The target is the probable endonuclease C19F8.04c from Schizosaccharomyces.

Target sequence: MQESQYKEKAIIGTGLITTSIGGFFFLRRFRRISNASTIPKNYLNNSTVENRKYKTMFGYVTRVGDGDNFRFYHTPGGRLLGWHWLRKVPCSRSDLSNETISVRLAGIDAPESAHFGKQEQPYALEAKEFLHNKLYHKSVRIIPLKIDRYARLVAGVQYYPIPHFFWKKDIGPQMIRKGLAVVYEGSDGVFCPTKKECLLALEIVAKKKKLSLWSQGKKLILPSVYKRGV

Starting minibinder sequence: ELSEEEQEDLEDELEDTIEFLEELIEGFARYLKSSNDDDDDDDDDGGADDDDDRSFREKVMRAFLKKFAKLLIKLFSLLAKLALQ

The two are predicted to dock like this:
């Protein structure tokens, strides 16, 4: 009957329009951010306000630069939204160019790698290897805080450690605990999710145990002092 | 009817919940792979007998299932709230 055809076509047409509108808003909401300059201002958390519910970004670590920075490929929604099977994360460095965010770990300072005529600090490789082993080619959640003067995203970095029963841990405190980083001392420092006081307490324990950086005794040159030295 | 601010909060929480589920599943999958390797010990839990290892594995499984169930319940609750729009 002709009435039945009209009802069927109307149902199909309404479904197509509704699906298209829903798909458009969904794609806008889960849009990938390819660099730090395009991060919306409301993604940057205020570390001075006590807030248990941070705005976060979810992504894939494509490269670890040194003990306190890495490259982050934003993958909003993860595998459930098609990442790694429908939407591939590029594998080559050339395909990743201008597609990753440079992330700097908040609240810590790691030994400097060699560059521009400066020698590598002791334990710079160990700090880099620690971060690499924990993050490289894994999905991580970051808490964006600010963009620094080098166009890096300063962020807290969290992961689910196993076997510690699914509670998120901040990677920065782990590095401090092992003596592979020190607490950031600059006036522009931000401390989230782990507060500065907690990081300082962990640093004291690492010093007492003479772990890594702290095993050097009088030869120790702090990363901040090393950066100023020639 | 939800305000624009409440709608945005629900959508943010939905995204977070989806991504927490992936983090949990990936972490558990890595635990299962590492339990077959039997070597790397960052914590002081090595050297236990079979009863200690089995009890620990049961604790990890229960913690995973409990957290997974909580996240699934939260996910369906958020989807239901958004569907009432």
């Amino acid at each position: 009957m002709q009435e039945s055809q009209y009802k069927e076509k109307a149902i199909i047409g309404t479904g197509l329009i509704t699906t298209s509108i829903g798909g458009f808003f969904f794609l806008r909401r889960f849009r990938r951010i390819s660099n730090a300059s395009t991060i919306p201002k409301n993604y940057l958390n205020n570390s001075t306000v006590e807030n248990r519910k941070y705005k976060t970004m979810f992504g894939y670590v494509t490269r670890v630069g040194d003990g306190d920075n890495f490259r982050f490929y934003h993958t909003p929604g993860g595998r459930l939204l098609g990442w790694h099977w429908l939407r591939k994360v590029p594998c080559s460095r050339s395909d990743l160019s201008n597609e990753t965010i440079s992330v700097r770990l908040a609240g810590i300072d790691a030994p400097e790698s060699a560059h521009f005529g400066k020698q590598e600090q002791p334990y710079a490789l160990e700090a880099k290897e620690f971060l690499h082993n924990k993050l490289y080619h894994k999905s991580v959640r970051i808490i964006p805080l600010k963009i620094d003067r080098y166009a890096r995203l300063v962020a807290g970095v969290q992961y689910y450690p196993i076997p510690h029963f699914f509670w998120k841990k901040d990677i920065g405190p782990q590095m401090i605990r092992k003596g592979l980083a020190v607490v950031y001392e600059g006036s522009d420092g931000v401390f989230c999710p782990t507060k500065k006081e907690c990081l300082l307490a962990l640093e004291i324990v690492a010093k007492k145990k003479k772990l890594s950086l702290w095993s050097q005794g009088k030869k120790l040159i702090l990363p901040s002092v090393y950066k100023r030295g020639v | 009817e939800l305000s624009e601010e409440e709608q945005e909060d629900l959508e943010d929480e939905l995204e977070d919940t989806i991504e927490f589920l992936e983090e949990l599943i990936e972490g558990f999958a890595r635990y299962l792979k590492s339990s077959n390797d039997d070597d790397d010990d960052d914590d002081d839990d090595g050297g236990a007998d079979d009863d200690d290892d089995r009890s620990f594995r049961e604790k990890v499984m229960r913690a995973f299932l409990k957290k997974f169930a909580k996240l699934l319940i939260k996910l369906f609750s958020l989807l239901a709230k958004l569907a009432l729009q």

All structures and effects on binding described here come from computation, and none has been measured.

The first mutant, E19N+E22Y, is predicted to diminish binding, so the starting design remains the parent sequence. Both glutamates sit on the binder's first helix and lie against target Phe58. Glu19 forms a salt bridge with target Arg141 and a hydrogen bond to the backbone of Gly77, while Glu22 engages both the charge and the backbone of target Arg79. The mutant cannot be placed reliably on the target, but removing acids that face arginines is a plausible cause.

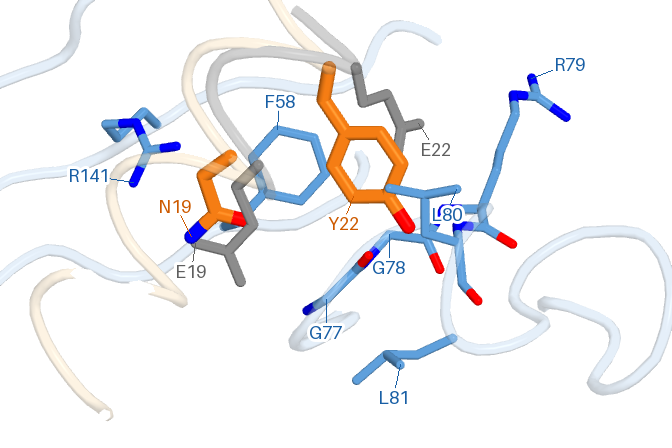
E19N+E22Y laid onto the parent's pose near target Phe58, Gly77, Arg79 and Arg141, with old side chains in gray, new ones in orange and target residues in blue. Here and below, any dashes link polar atoms that lie close in one sampled model; the text follows the consensus of the predictions, so the two can differ.

D43E+M61L leaves computed binding about the same, and the parent sequence is kept. Binder position 43 is in the loop and position 61 on the second helix, and neither makes lasting contact with the target before or after these conservative changes. Binder Asp16 loses its hydrogen bonds to target Thr56 and Arg141 at no evident cost.

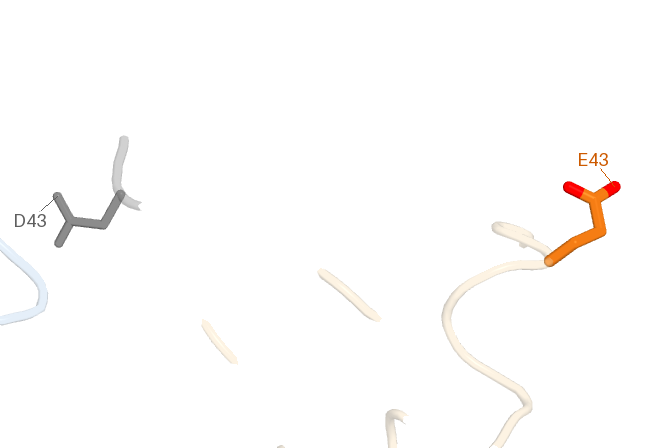
D43E, with the old binder laid onto the new pose and no target residue near enough to show.

E15A is predicted to boost binding greatly and becomes the parent sequence. On the first helix, Glu15 forms a salt bridge with target Arg29 and touches Phe30. Ala15 gives up the bridge but rests against both residues. Nearby, binder Leu14 gains contact with target Phe24 and Phe30, and binder Ile18 also reaches Phe30. A small nonpolar side chain probably lets the helix settle against this aromatic patch, which appears to be worth more than the charge pair.

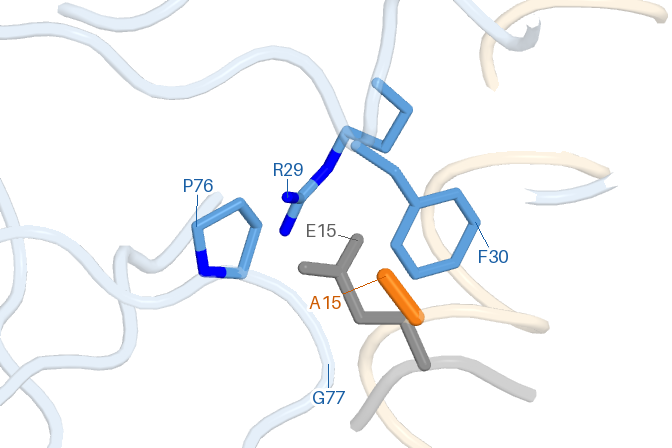
E15A beside target Arg29, Phe30, Pro76 and Gly77.

With E19D+E22D+G46D, computed binding goes down sharply, and the mutations are dropped. Aspartate keeps the charge at binder positions 19 and 22 but has a shorter reach toward target Arg141 and Arg79. G46D adds an acid at a loop position that has no regular partner on the target. The resulting pose is too uncertain to interpret, and the three effects cannot be separated.

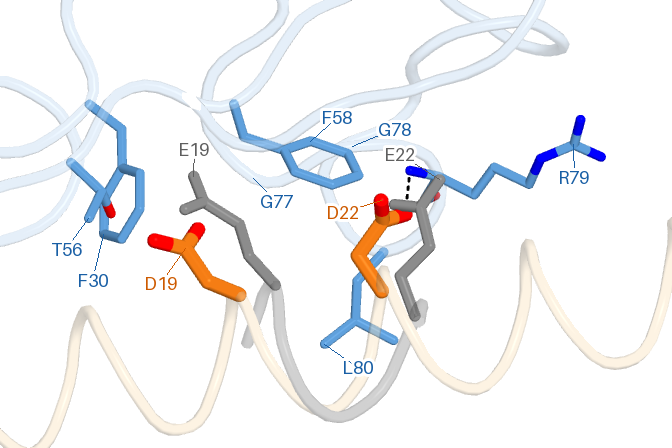
E19D and E22D near target Thr56, Phe58, Gly77 and Arg79.

E19R+L82Y scores far below the parent sequence and is set aside. Leu82, near the end of the binder's second helix, only grazes target Leu27, whereas Glu19 pairs with target Arg141. No trustworthy pose emerges, though an arginine at position 19 would be expected to repel the glutamate's former partner.

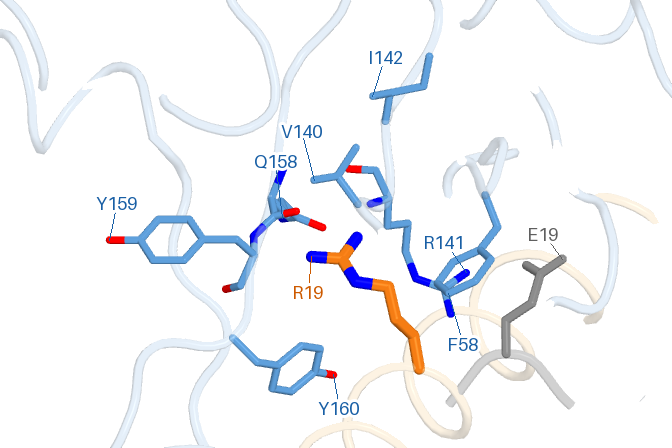
E19R laid onto the parent's pose near target Phe58, Arg141 and Tyr160.

Computed binding goes up with F20D+E23A, which becomes the parent sequence. On the first helix, Phe20 lies against target Arg141, and Asp20 turns that contact into a salt bridge. Ala23 loses the glutamate's bridge to Arg141 and its hydrogen bond to target Tyr160, but still touches target Phe58 and Tyr160. Binder Glu26 gains hydrogen bonds to target Ser139, while binder Leu14 shifts from target Phe24 and Phe30 to Phe26. The mutations may work as a pair, moving the acid that serves Arg141 one helical turn and leaving a small nonpolar group by the aromatic rings.

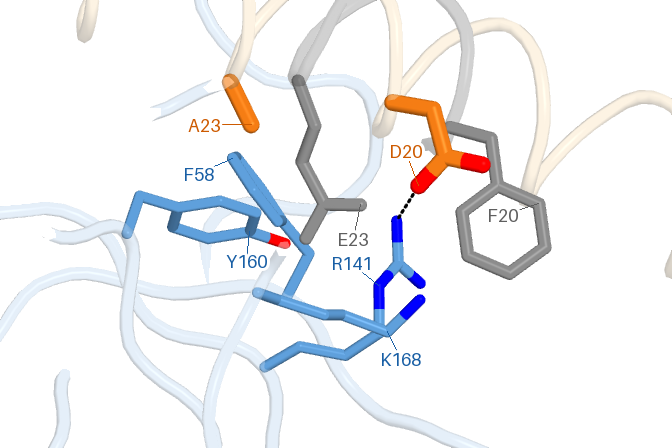
F20D+E23A among target Phe58, Arg141, Tyr160 and Lys168.

D16E+L24T is predicted to diminish binding severely and is not retained. On the first helix, Glu16 trades the aspartate's salt bridge with target Arg141 for one with Lys53 and adds a hydrogen bond to target Thr56. Leu24 lies against target Phe165 and Phe166, but the smaller, more polar Thr24 reaches only Phe165. Binder Glu26 also loses its hydrogen bonds to target Ser139, and new links from binder Asp20 to target Tyr160 and Lys168 evidently do not compensate. Poorer cover of the phenylalanines may be responsible.

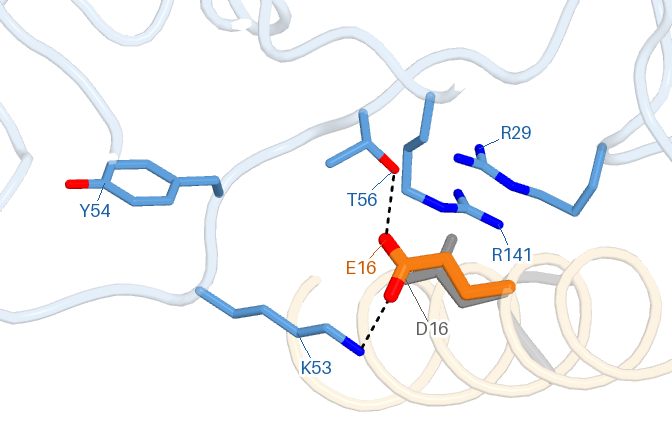
D16E near target Arg29, Lys53, Thr56 and Arg141.

D16E+L24T+F64Y also scores far below the parent sequence, which stays in place. Binder Glu16 behaves as in the previous mutant. Phe64, on the second helix, joins Leu24 against target Phe165, but neither Thr24 nor Tyr64 holds on to the target here. Bringing hydroxyl groups into this hydrophobic cluster probably suits it poorly.

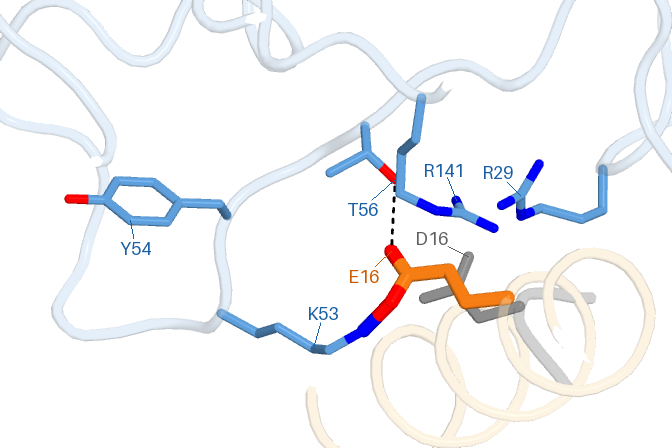
D16E in the triple mutant, near target Lys53, Thr56 and Arg141.

For E4Y+E19Q, computed binding goes down, and the parent sequence is unchanged. Position 4, at the start of the binder's first helix, stays clear of the target either way. Gln19 preserves the glutamate's contact with target Phe58 and its hydrogen bond to the Gly77 backbone, but cannot form the salt bridge with Arg141. Binder Ala23 also slips off target Phe58. Since glutamine is so close to glutamate in shape, this suggests that the charge at position 19 matters.

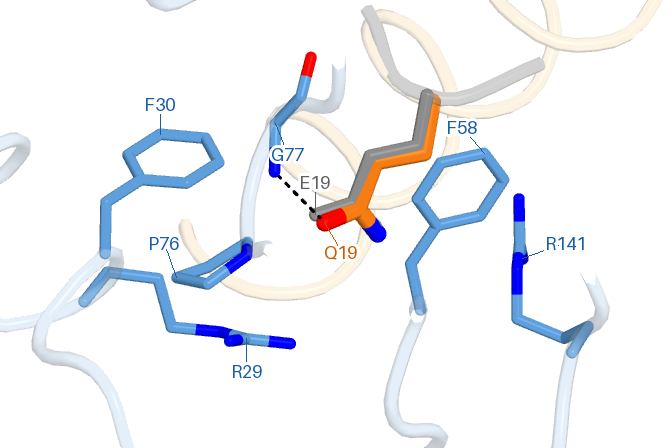
E19Q near target Arg29, Phe58, Gly77 and Arg141.

D12P+A23T+R30H is predicted to diminish binding greatly and goes no further. All three positions are on the first helix. In the parent sequence, Asp12 forms salt bridges with target Arg29 and Lys55, and Ala23 rests against target Phe58 and Tyr160. Arg30 lies along target Lys138 and Ile162 and donates a hydrogen bond to the Tyr160 backbone. The mutant has no dependable pose. Proline removes an acid and tends to break helices, but the other mutations may contribute too.

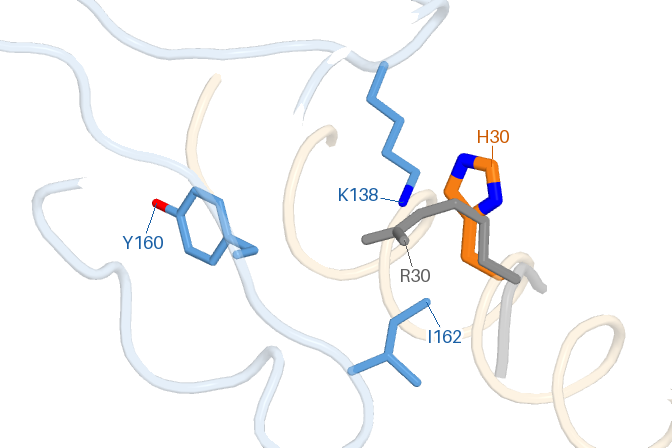
R30H near target Lys138, Tyr160 and Ile162.

D16E+I18V+E22D scores above the parent sequence and replaces it. Along the first helix, Glu16 again pairs with target Lys53 and bonds to Thr56 while lying against Arg141. Val18 keeps the isoleucine's contacts with target Gly77 and Leu80 but gives up Phe26 and Phe30. Asp22 retains the glutamate's contacts, including the salt bridge and backbone hydrogen bond with target Arg79. The longer reach of Glu16 may help, although no mutation is tested alone. D16E and E22D are evidently tolerable here, which shifts suspicion for the earlier losses toward the mutations that accompanied them.

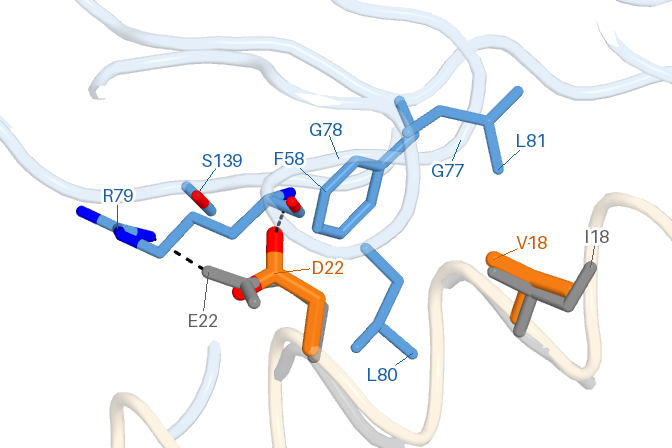
I18V and E22D near target Phe58, Gly77, Arg79 and Leu80.

L24T+R30E+F64Y lowers computed binding and is discarded. Binder Glu30 forms a salt bridge with target Lys138, whose charge opposes it, but loses the arginine's hydrogen bond to the target's Tyr160 backbone. Binder Thr24 and Tyr64 both touch target Phe165, though Thr24 misses Phe166. The salt bridge between binder Glu19 and target Arg29, present in this parent sequence, also disappears. The new charge pair apparently cannot offset these losses.

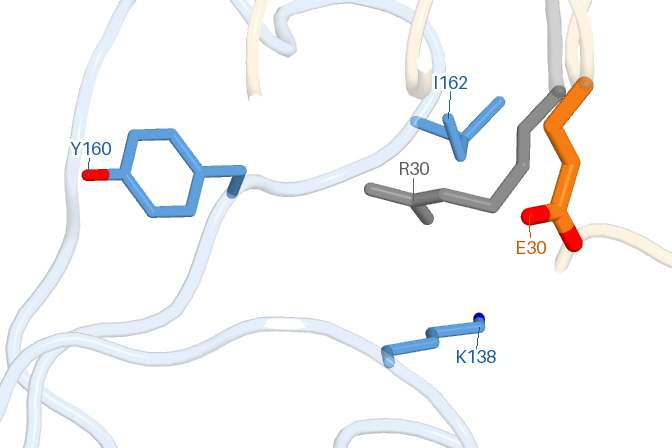
R30E near target Lys138, Tyr160 and Ile162.

D40I+A83V scores about level with the parent sequence, which is retained. Asp40, in the binder's loop, touches target Ile162, and Ile40 loses that contact. Val83, at the end of the second helix, just brushes target Thr18. Both positions seem peripheral.

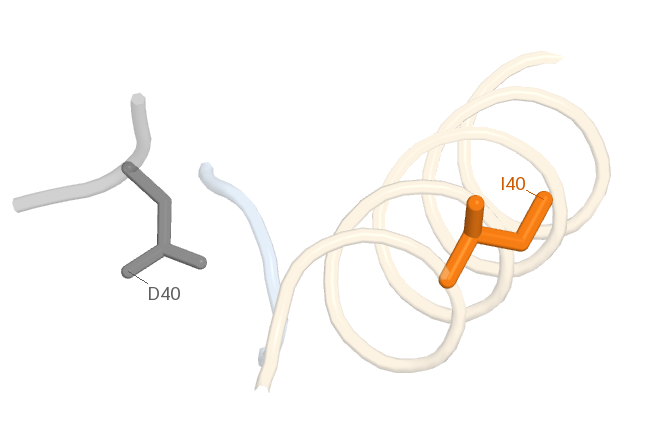
D40I, with the old binder laid onto the new pose and no target residue within drawing range.

Computed binding goes down with L21W+F28W, so neither mutation is kept. These first-helix positions hold the same partners as before, target Leu80 for position 21 and target Phe165 for position 28. Binder Glu5 gains a salt bridge with target Arg52, while binder Glu19 loses its bridge to target Arg29. The contacts give no clear explanation, beyond showing that the larger rings find no new partners.

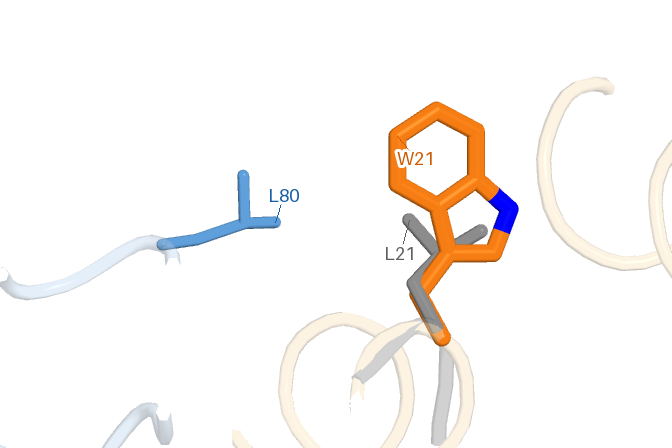
L21W beside target Leu80.

L24T+K67L is predicted to diminish binding strongly and is not adopted. On the second helix, Lys67 skims target Phe166 and Trp167, and Leu67 skims only Phe166. Binder Thr24 reaches both Phe165 and Phe166 this time, so leucine's apparent advantage may lie in its nonpolar bulk more than in simply touching the rings. Binder Val18 loses target Gly77, and binder Glu19 loses target Arg29.

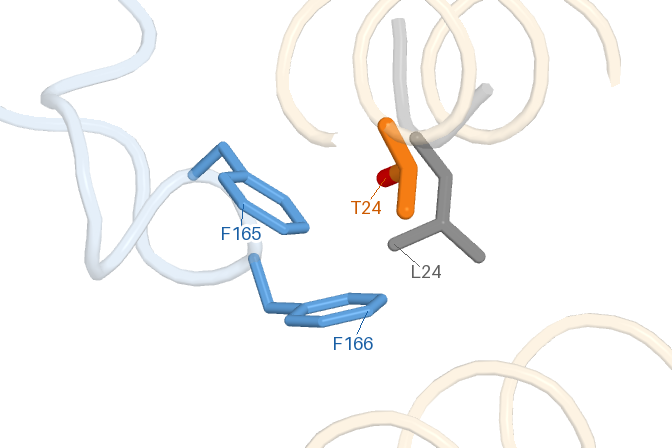
L24T beside target Phe165 and Phe166.

L24T+R30E+F56Y scores below the parent sequence and is left behind. Binder Thr24 touches only target Phe165. Binder Glu30 stays against target Ile162 but has neither the Tyr160 hydrogen bond nor a bridge to Lys138. On the second helix, Tyr56 makes only glancing contact with target Pro163, where phenylalanine sits firmly. As in every mutant containing L24T, binder Glu26 loses its hydrogen bond to the target's Ser139 backbone. That recurrence makes L24T a likely contributor, although it is never tested alone.

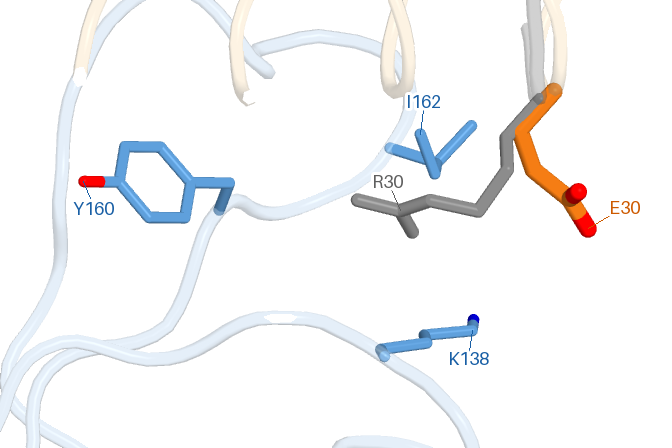
R30E in this mutant, near target Lys138, Tyr160 and Ile162.

The best design carries E15A+D16E+I18V+F20D+E22D+A23 in place of Glu23, that is, the mutations of the three accepted mutants. It scores far above the starting design, and its interface is modelled with confidence.

Final sequence: ELSEEEQEDLEDELAETVEDLDALIEGFARYLKSSNDDDDDDDDDGGADDDDDRSFREKVMRAFLKKFAKLLIKLFSLLAKLALQ

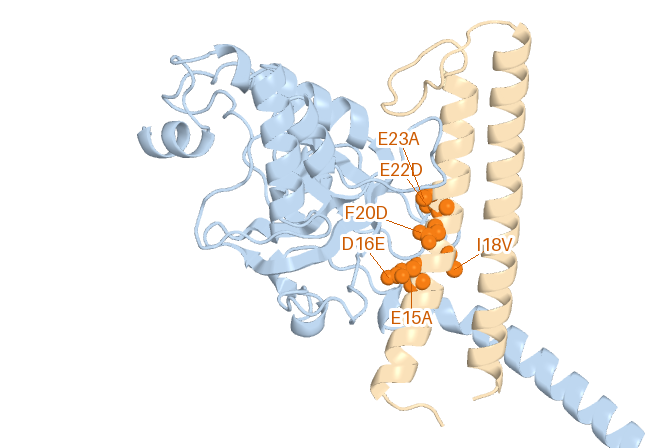
The final complex, with the target in pale blue, the binder in pale orange and side chains that differ from the start as orange spheres.

The predictions favor a first helix that offers acids to the target's basic residues. Binder Asp12 meets target Arg29 and Lys55, Glu13 and Glu16 meet Lys53, Glu19 and Asp20 meet Arg141, and Asp22 and Glu26 meet Arg79. Glutamate at position 19 looks especially important, since every mutant that replaces it has lower computed binding. Alanine suits binder position 15, beside target Phe30, and together with Asp20 it suits position 23, beside target Phe58 and Tyr160.

The target's Ile162 to Phe166 loop favors nonpolar partners, supplied by binder Leu24, Phe28, Tyr31, Phe56, Val60 and Phe64, with binder Arg30 bonding to the nearby Tyr160 backbone. On the evidence of combined mutations, the predictions argue against threonine at position 24, added hydroxyls at 56 and 64, paired tryptophans at 21 and 28, replacing Arg30, and proline within the first helix. The peripheral changes tried at positions 40, 43, 61 and 83 make little difference to computed binding.